Designing a minibinder against a RelE/ParE family toxin

The target is a bacterial RelE/ParE family toxin from a type II toxin-antitoxin system.

Target sequence: MKFLTTRQQRTVLDTVDEQLKYEPLVETRNRKPMEPNSLATWELRIGNLRVYYDVEENTVSVVYIQAVGIKNRNRVRIGEEEIEL

Starting binder: GEEDEREVERLLSEAERAVDEGDVARVRELVEEIAEVLKRARFSRKFLLSVRERLLSIFSRLGGRGPVPYVPDPNQ

Computed backbone of the complex, before any changes:
């Protein structure tokens, strides 16, 4: 069973390509560093979607999308689990 | 190049089969191999978008947890 709809997948792909292409480690309105946790170091906000990512900074920078969540109020659902922001 | 595109395609096909079989550990291994190829070779934007779409689909089938590698296209 898919966690994300096809539209949600397209939205994530387009936004990641657009906003994480350059300077994914620069804080903006939609890109925020996270407090230490076991999920990721950065959060990209797309409406009620949350993309949790890390950046591997070597010769070539690679963004790793660690999880995608759906926000409802103060909680984010990742698959069948909910976490509190 | 073409050889690298064939390698990525092979790995993606294997990963998609592994998802069908429920072999999450195998999917993670294959995704890591895909990431290494993506880091060492150059690809057209069209090819990269198709790869990212398939990886995100795999990710969504596994419950929305990654990793899904995204290598910025230095030429676009």
């Amino acid at each position: 069973m898919k966690f994300l709809t096809t539209r949600q997948q397209r939205t994530v792909l387009d936004t990641v390509d657009e906003q994480l292409k350059y300077e994914p480690l620069v804080e903006t309105r939609n890109r925020k560093p996270m407090e230490p946790n076991s999920l990721a170091t950065w959060e990209l906000r797309i409406g009620n979607l949350r993309v949790y990512y890390d950046v591997e900074e070597n010769t070539v920078s690679v963004v790793y999308i660690q999880a995608v969540g759906i926000k409802n109020r103060n909680r984010v659902r990742i698959g069948e689990e909910e976490i509190e922001l | 190049g073409e050889e690298d595109e064939r390698e990525v395609e092979r790995l993606l096909s294997e990963a998609e089969r592994a998802v069908d079989e429920g072999d999450v550990a195998r999917v993670r291994e294959l995704v890591e191999e895909i990431a290494e190829v993506l880091k060492r070779a150059r690809f057209s934007r069209k090819f990269l978008l198709s790869v990212r779409e398939r990886l995100l689909s795999i990710f969504s089938r596994l419950g929305g947890r990654g990793p899904v590698p995204y290598v910025p296209d230095p030429n676009q």

All structures and outcomes here are computed predictions, not measurements, and real binding may differ.

The first candidate makes the edits R65G and P72K in the starting binder, our initial reference. Once they are in the sequence, affinity is predicted to be lower. Binder loop residue Arg65 originally lies against target Ile78 and forms a salt bridge with target Glu81, neither of which a glycine can reproduce, while binder Pro72 makes little contact. The variant cannot be placed reliably on the target, so its contacts are unknown and neither edit can be singled out.

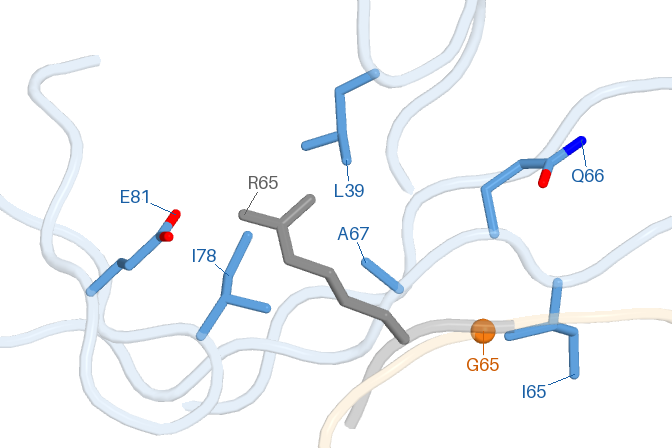
R65G overlaid on the reference pose near target Ile78 and Glu81, with the old side chain in gray, the new residue in orange and target residues in blue. Each close-up shows one of several predicted models, with close polar atoms joined by dashes; the text goes by what most predictions agree on, which may be fewer bonds.

The next candidate pairs F59L with P72I. In predicted binding, this variant is greatly improved. In the binder's third helix, Phe59 touches target residues Ile65 through Val68, whereas Leu59 touches only the last of these. In the binder's tail, Ile72 settles against target Lys21, Pro24, Ser61 and Val63 and makes a backbone hydrogen bond with that serine. Proline has no backbone NH to donate, so replacing it plausibly extends the pairing between the chains, though either edit may contribute. This becomes the reference.

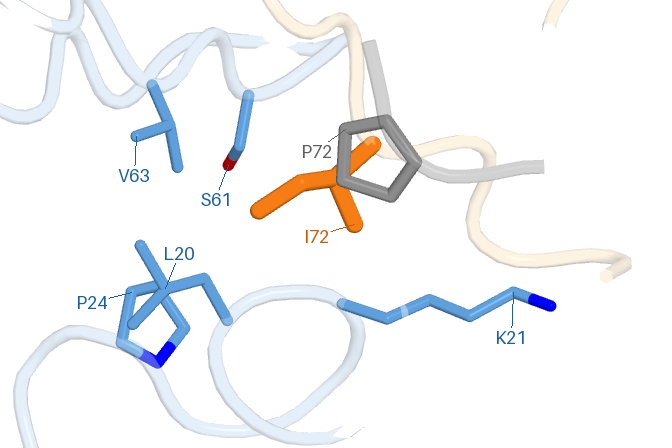
P72I with target Lys21, Pro24, Ser61 and Val63.

Once I34L is introduced, the binder is expected to become neither tighter nor weaker. Position 34, in its second helix, has no lasting target contact with either side chain, which fits a neutral exchange of similar hydrophobic residues. The edit is not kept.

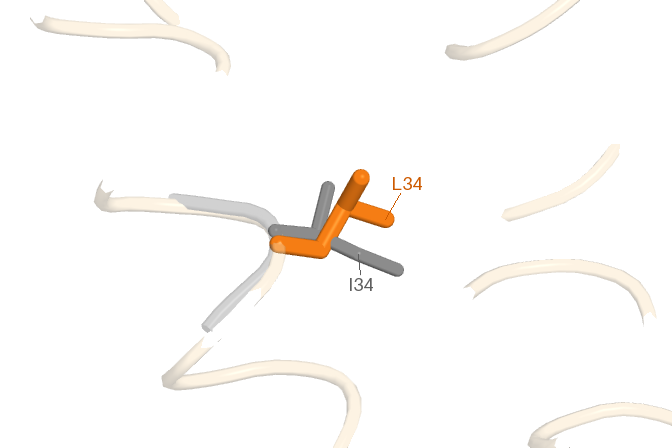
I34L, with no target residue near enough to be drawn.

With L59Y in the sequence, predicted affinity is much lower. Binder Leu59 rests on target Val68; tyrosine also reaches target Phe3 and Ala67 and hydrogen bonds to the target Val68 backbone. However, binder Gly63 and Gly64 lose their backbone bonds to target Gly79 and Val68, and binder Arg65 leaves target Ile78. The bulky ring seems to gain its contacts by displacing the neighboring loop, and leucine stays.

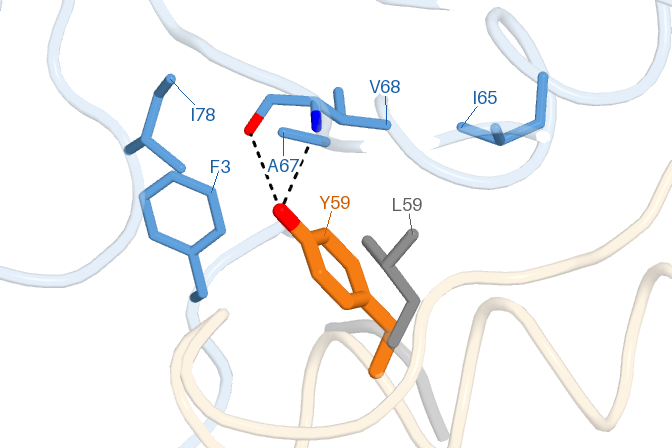
L59Y among target Phe3, Ala67, Val68 and Ile78.

The candidate with K39G, R45E and S60Q is impaired in modelled binding. Glycine at binder position 39, in the second helix, gives up lysine's salt bridge with target Glu56 and its packing against target Val62. In the third helix, binder Glu45 puts a negative charge beside target Asp17, formerly the arginine's partner. Binder Gln60 retains several of serine's hydrogen bonds but loses the backbone-to-backbone bond with target Phe3. Any of these could matter, and the set is dropped.

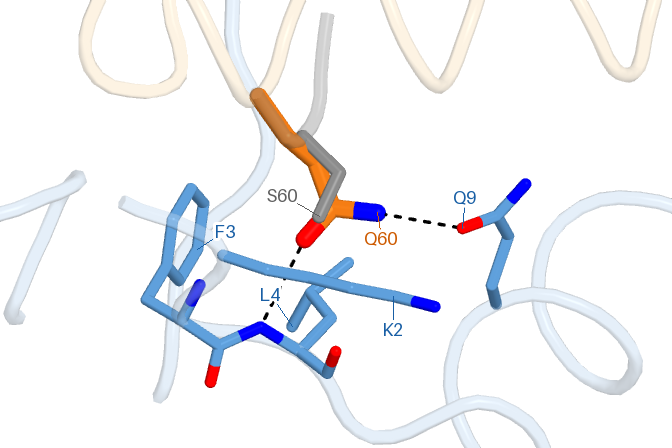
S60Q beside target Lys2, Phe3, Leu4 and Gln9.

Once G66L is introduced, the design becomes a tighter binder in the prediction. This binder loop position makes the same backbone hydrogen bond with target Gln66 before and after, and binder Pro67 loses its packing against target Tyr64, so the contacts do not explain the gain. Perhaps leucine, being less flexible than glycine, helps hold the loop in its bound shape. This is the new reference.

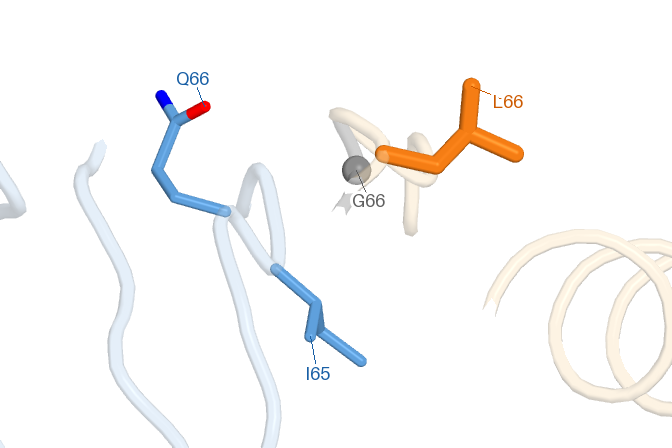
G66L next to target Ile65 and Gln66.

Once S60L, V68A and I72V are in the sequence, affinity is expected to be far lower. Binder Leu60 offers only packing where serine hydrogen bonds to target Phe3, Leu4 and Gln9. In the binder's strand, Ala68 loses valine's backbone bond with target Ile65. Binder Val72 keeps contact with target Val63 but lets go of target Pro24 and Ser61. Three anchors weaken together, so their shares of the loss are unknown, and the reference stands.

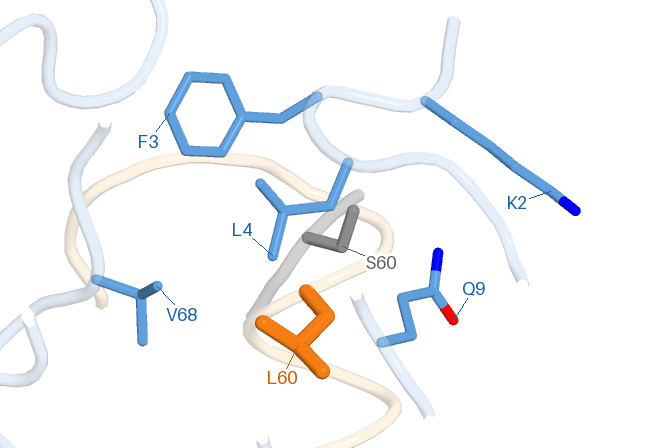
S60L with target Phe3, Leu4, Gln9 and Val68.

The L66V candidate shows impaired binding in the prediction. Binder Leu66 has a backbone bond with target Gln66, while valine only grazes that residue and target Ile65. Valine branches right beside the backbone and may favor a loop shape unsuited to the bond, which both glycine and leucine allow. Leucine is retained.

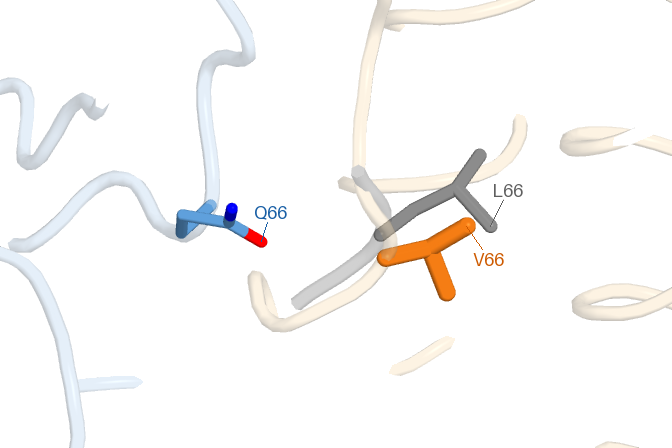
L66V beside target Gln66.

Once R45E, L56V and P67S are introduced, the binder is predicted to hold more tightly. Binder loop residue Ser67 hydrogen bonds to target Gln66, which proline only brushes. In the third helix, binder Val56 contacts target Gln9 and Leu13, where leucine contacts target Val12 and Leu13. Binder positions 45 and 52 both lose salt bridges to target Asp17, suggesting that these are dispensable. The new hydrogen bond is a plausible source of the gain, but no edit is tested alone. All three enter the reference.

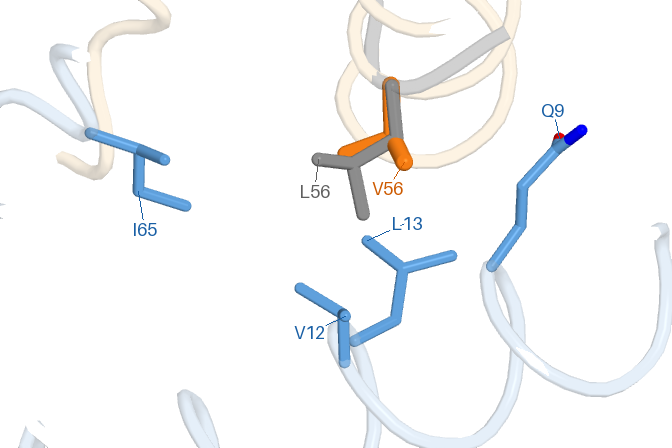
L56V among target Gln9, Val12, Leu13 and Ile65.

With G64E and L66A in the binder's loop, computed affinity is much lower. Binder Glu64 touches target Ala67 and bonds to the target Gly79 backbone, but forfeits glycine's backbone bond with target Val68. Binder Ala66 loses the bond with target Gln66, and binder Leu59, Gly63 and Arg65 lose contacts as well. The whole loop appears to be unseated, and neither edit is kept.

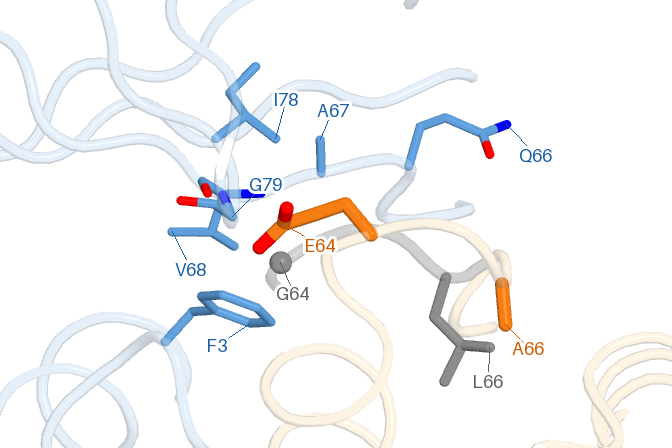
G64E and L66A with target Gln66, Ala67, Val68 and Gly79.

The candidate combining K39L and V71W is severely impaired in predicted binding. Binder Leu39 cannot replace lysine's salt bridge with target Glu56 and hardly reaches target Val62. In the binder's strand, Trp71 trades valine's contact with target Val62 for packing and hydrogen bonds at target Lys21 and Val63, while binder Ile72 loses its hold on target Ser61. A lost charge pair, a shifted strand or both could be responsible. The reference is unchanged.

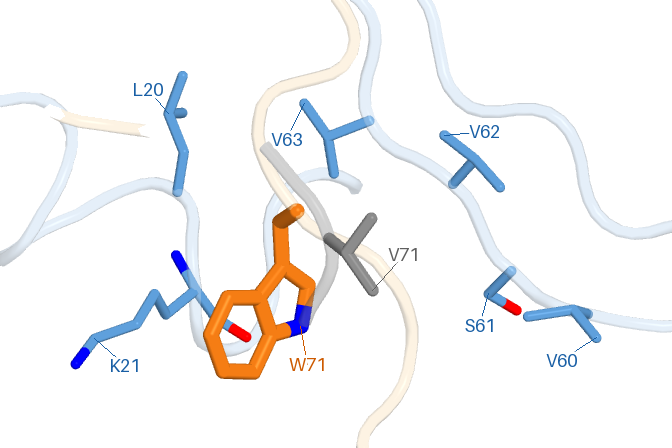
V71W near target Lys21, Ser61, Val62 and Val63.

Once A35T, R65L and Y70N are introduced, the design is expected to be a far weaker binder. In the reference, binder Ala35 skims target Tyr64 and binder Arg65 leans on target Ile78. Binder strand residue Tyr70 lies against target Val16, Asp17 and Val63, hydrogen bonding to the aspartate and to the Val63 backbone. Asparagine is probably too small and polar to substitute, but without a dependable bound structure the cause remains open. The edits are discarded.

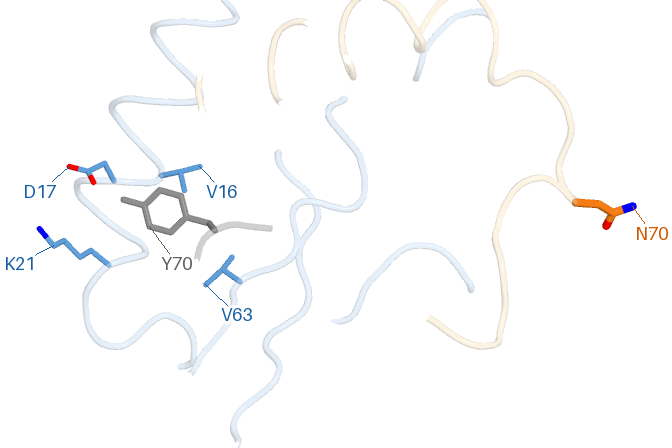
Y70N overlaid on the reference pose, with target Val16, Asp17, Lys21 and Val63.

Once G64N alone is in the sequence, modelled affinity is far lower. Binder Asn64 keeps the backbone bond with target Val68, adds hydrogen bonds, and touches target Phe3, Leu4 and Ile78, so the contacts do not account for the loss. The loop may need backbone angles or a close fit that glycine manages best, which would also agree with the G64E candidate. Glycine stays.

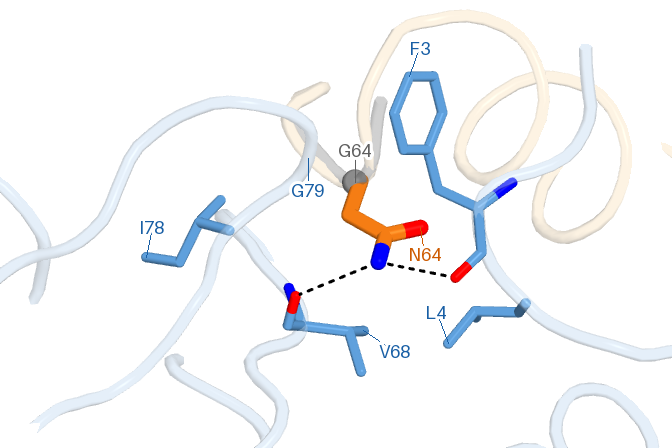
G64N among target Phe3, Leu4, Val68 and Ile78.

For the candidate with K39F, L66E and Y70F, predicted binding is strongly impaired. No trustworthy placement emerges, so we can reason only from the old contacts. Phenylalanine at binder position 39 cannot form a salt bridge with target Glu56, and at 70 it lacks the hydroxyl to bond with target Asp17. Glutamate at binder position 66 adds a charge where the backbone pairs with target Gln66. These effects cannot be separated, and none of the edits is carried forward.

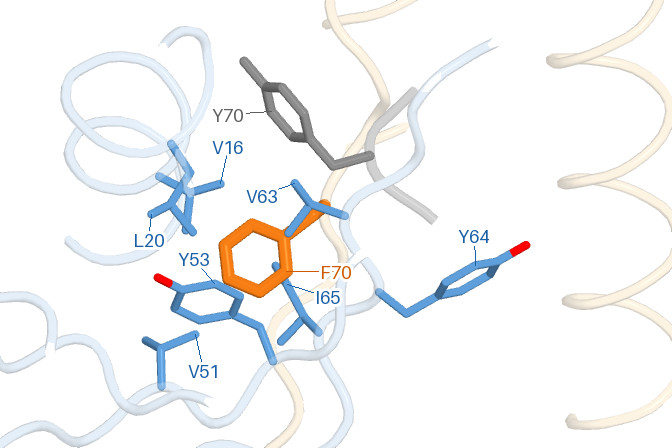
Y70F overlaid on the reference pose, with target Val16, Leu20, Val63 and Ile65.

Once A35L is introduced, the binder becomes much weaker in the prediction. Alanine in its second helix scarcely meets target Tyr64, while leucine packs against both that residue and target Val62. Binder Lys39 and Val71 lose their own contacts with that valine, although binder Arg52 regains a salt bridge with target Asp17. The larger side chain probably crowds its neighbors, and alanine is retained.

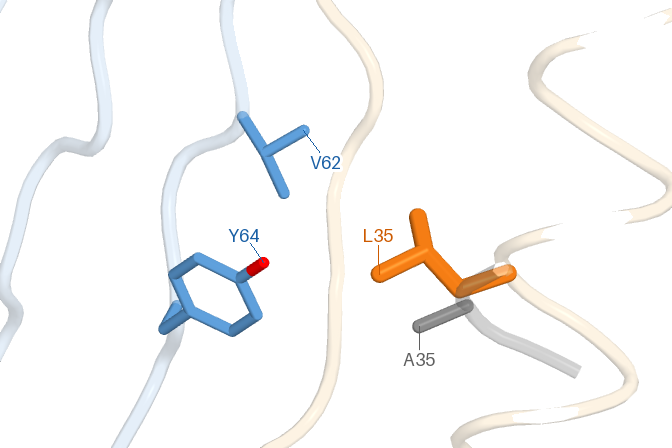
A35L beside target Val62 and Tyr64.

With R52L, S57D and V68I in the sequence, affinity is predicted to be higher. In the third helix, binder Leu52 packs against target Leu13, which arginine only brushes. Binder Asp57 replaces serine's marginal contact with a salt bridge to target Lys2 and a hydrogen bond to target Gln9. Binder Ile68 keeps the strand's backbone bond with target Ile65 and adds packing there. Elsewhere, binder Glu45 pairs with target Lys21, while binder Val56, Arg65 and Tyr70 shed some packing. Each new side chain suits its partner, so all may contribute. This becomes the reference.

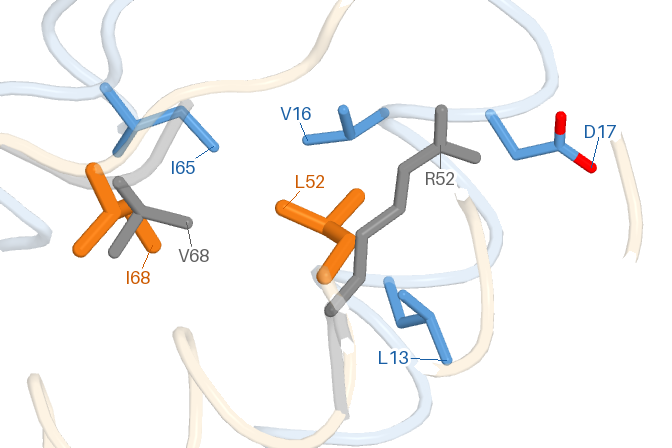
V68I and R52L with target Leu13, Val16, Asp17 and Ile65.

The E45W candidate is essentially unchanged in computed binding. Binder Glu45 is attracted to target Lys21 but sits near the like charge of target Asp17. Tryptophan removes both interactions and simply rests against the lysine, so the gains and losses may cancel. The reference keeps glutamate.

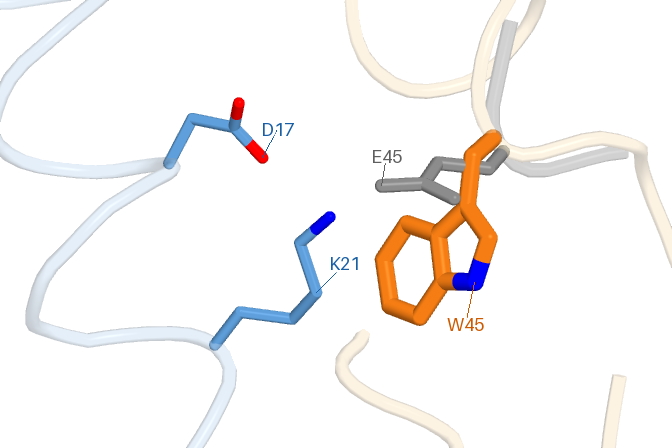
E45W near target Asp17 and Lys21.

Once K39H, L52Y and E53L are introduced, a far weaker binder is predicted. Binder His39 still touches target Val62, and binder Tyr52 and Leu53 in the third helix still touch target Leu13. What disappears includes the salt bridges from binder Lys39 to target Glu56, binder Glu53 to target Arg10, and binder Glu45 to target Lys21. Packing apparently cannot stand in for these charge pairs, though no single edit can be blamed. The set is dropped.

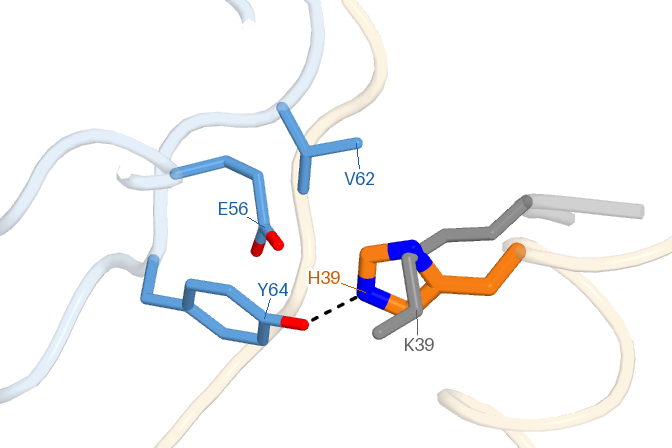
K39H with target Glu56, Val62 and Tyr64.

The best design overall carries R45E, R52L, L56V, S57D, F59L, G66L, P67S, V68I and P72I. It is predicted to bind far better than the starting binder, and its interface is modelled with confidence.

Final binder: GEEDEREVERLLSEAERAVDEGDVARVRELVEEIAEVLKRARFSEKFLLSVLERLVDILSRLGGRLSIPYVIDPNQ

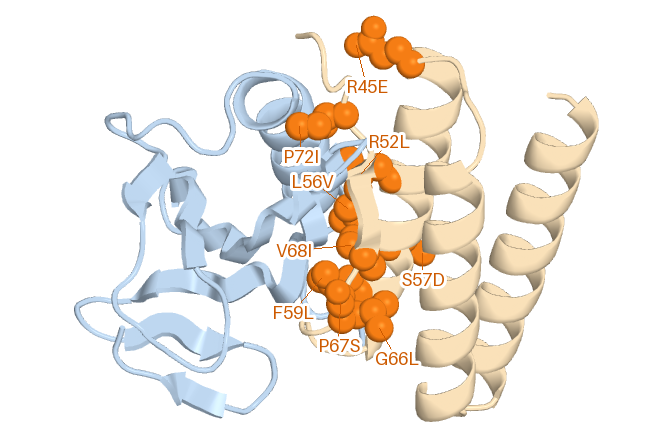
The whole final complex, with the target in pale blue, the binder in pale orange and side chains that differ from the start as orange spheres.

The predictions favor a binder whose loop and strand pair backbone to backbone with the target stretch from Ser61 to Val68. On the binder, this means glycines at 63 and 64, leucine rather than glycine or valine at 66, a small hydrogen bonding serine at 67, and isoleucines at 68 and 72. Binder Tyr70 supplies both a ring for target Val16 and a hydroxyl for target Asp17, with a compact valine beside it at 71.

On the binder's helices, the predictions favor Lys39, Glu53 and Asp57 opposite target Glu56, Arg10 and Lys2. Leucines at binder positions 52 and 59 cover target Leu13 and Val68, and binder Ser60 hydrogen bonds to the backbone of target Phe3 and Leu4. Many of these preferences come from grouped edits or the modelled contacts alone and remain tentative, while binder positions 34 and 45 appear tolerant.

The clearest thing to avoid is added bulk at binder positions 35, 59 and 64, where larger side chains make more contacts of their own yet sharply lower predicted affinity. The predictions also disfavor designs that give up the positive charge at binder position 39 or trade backbone hydrogen bonds for side chain packing.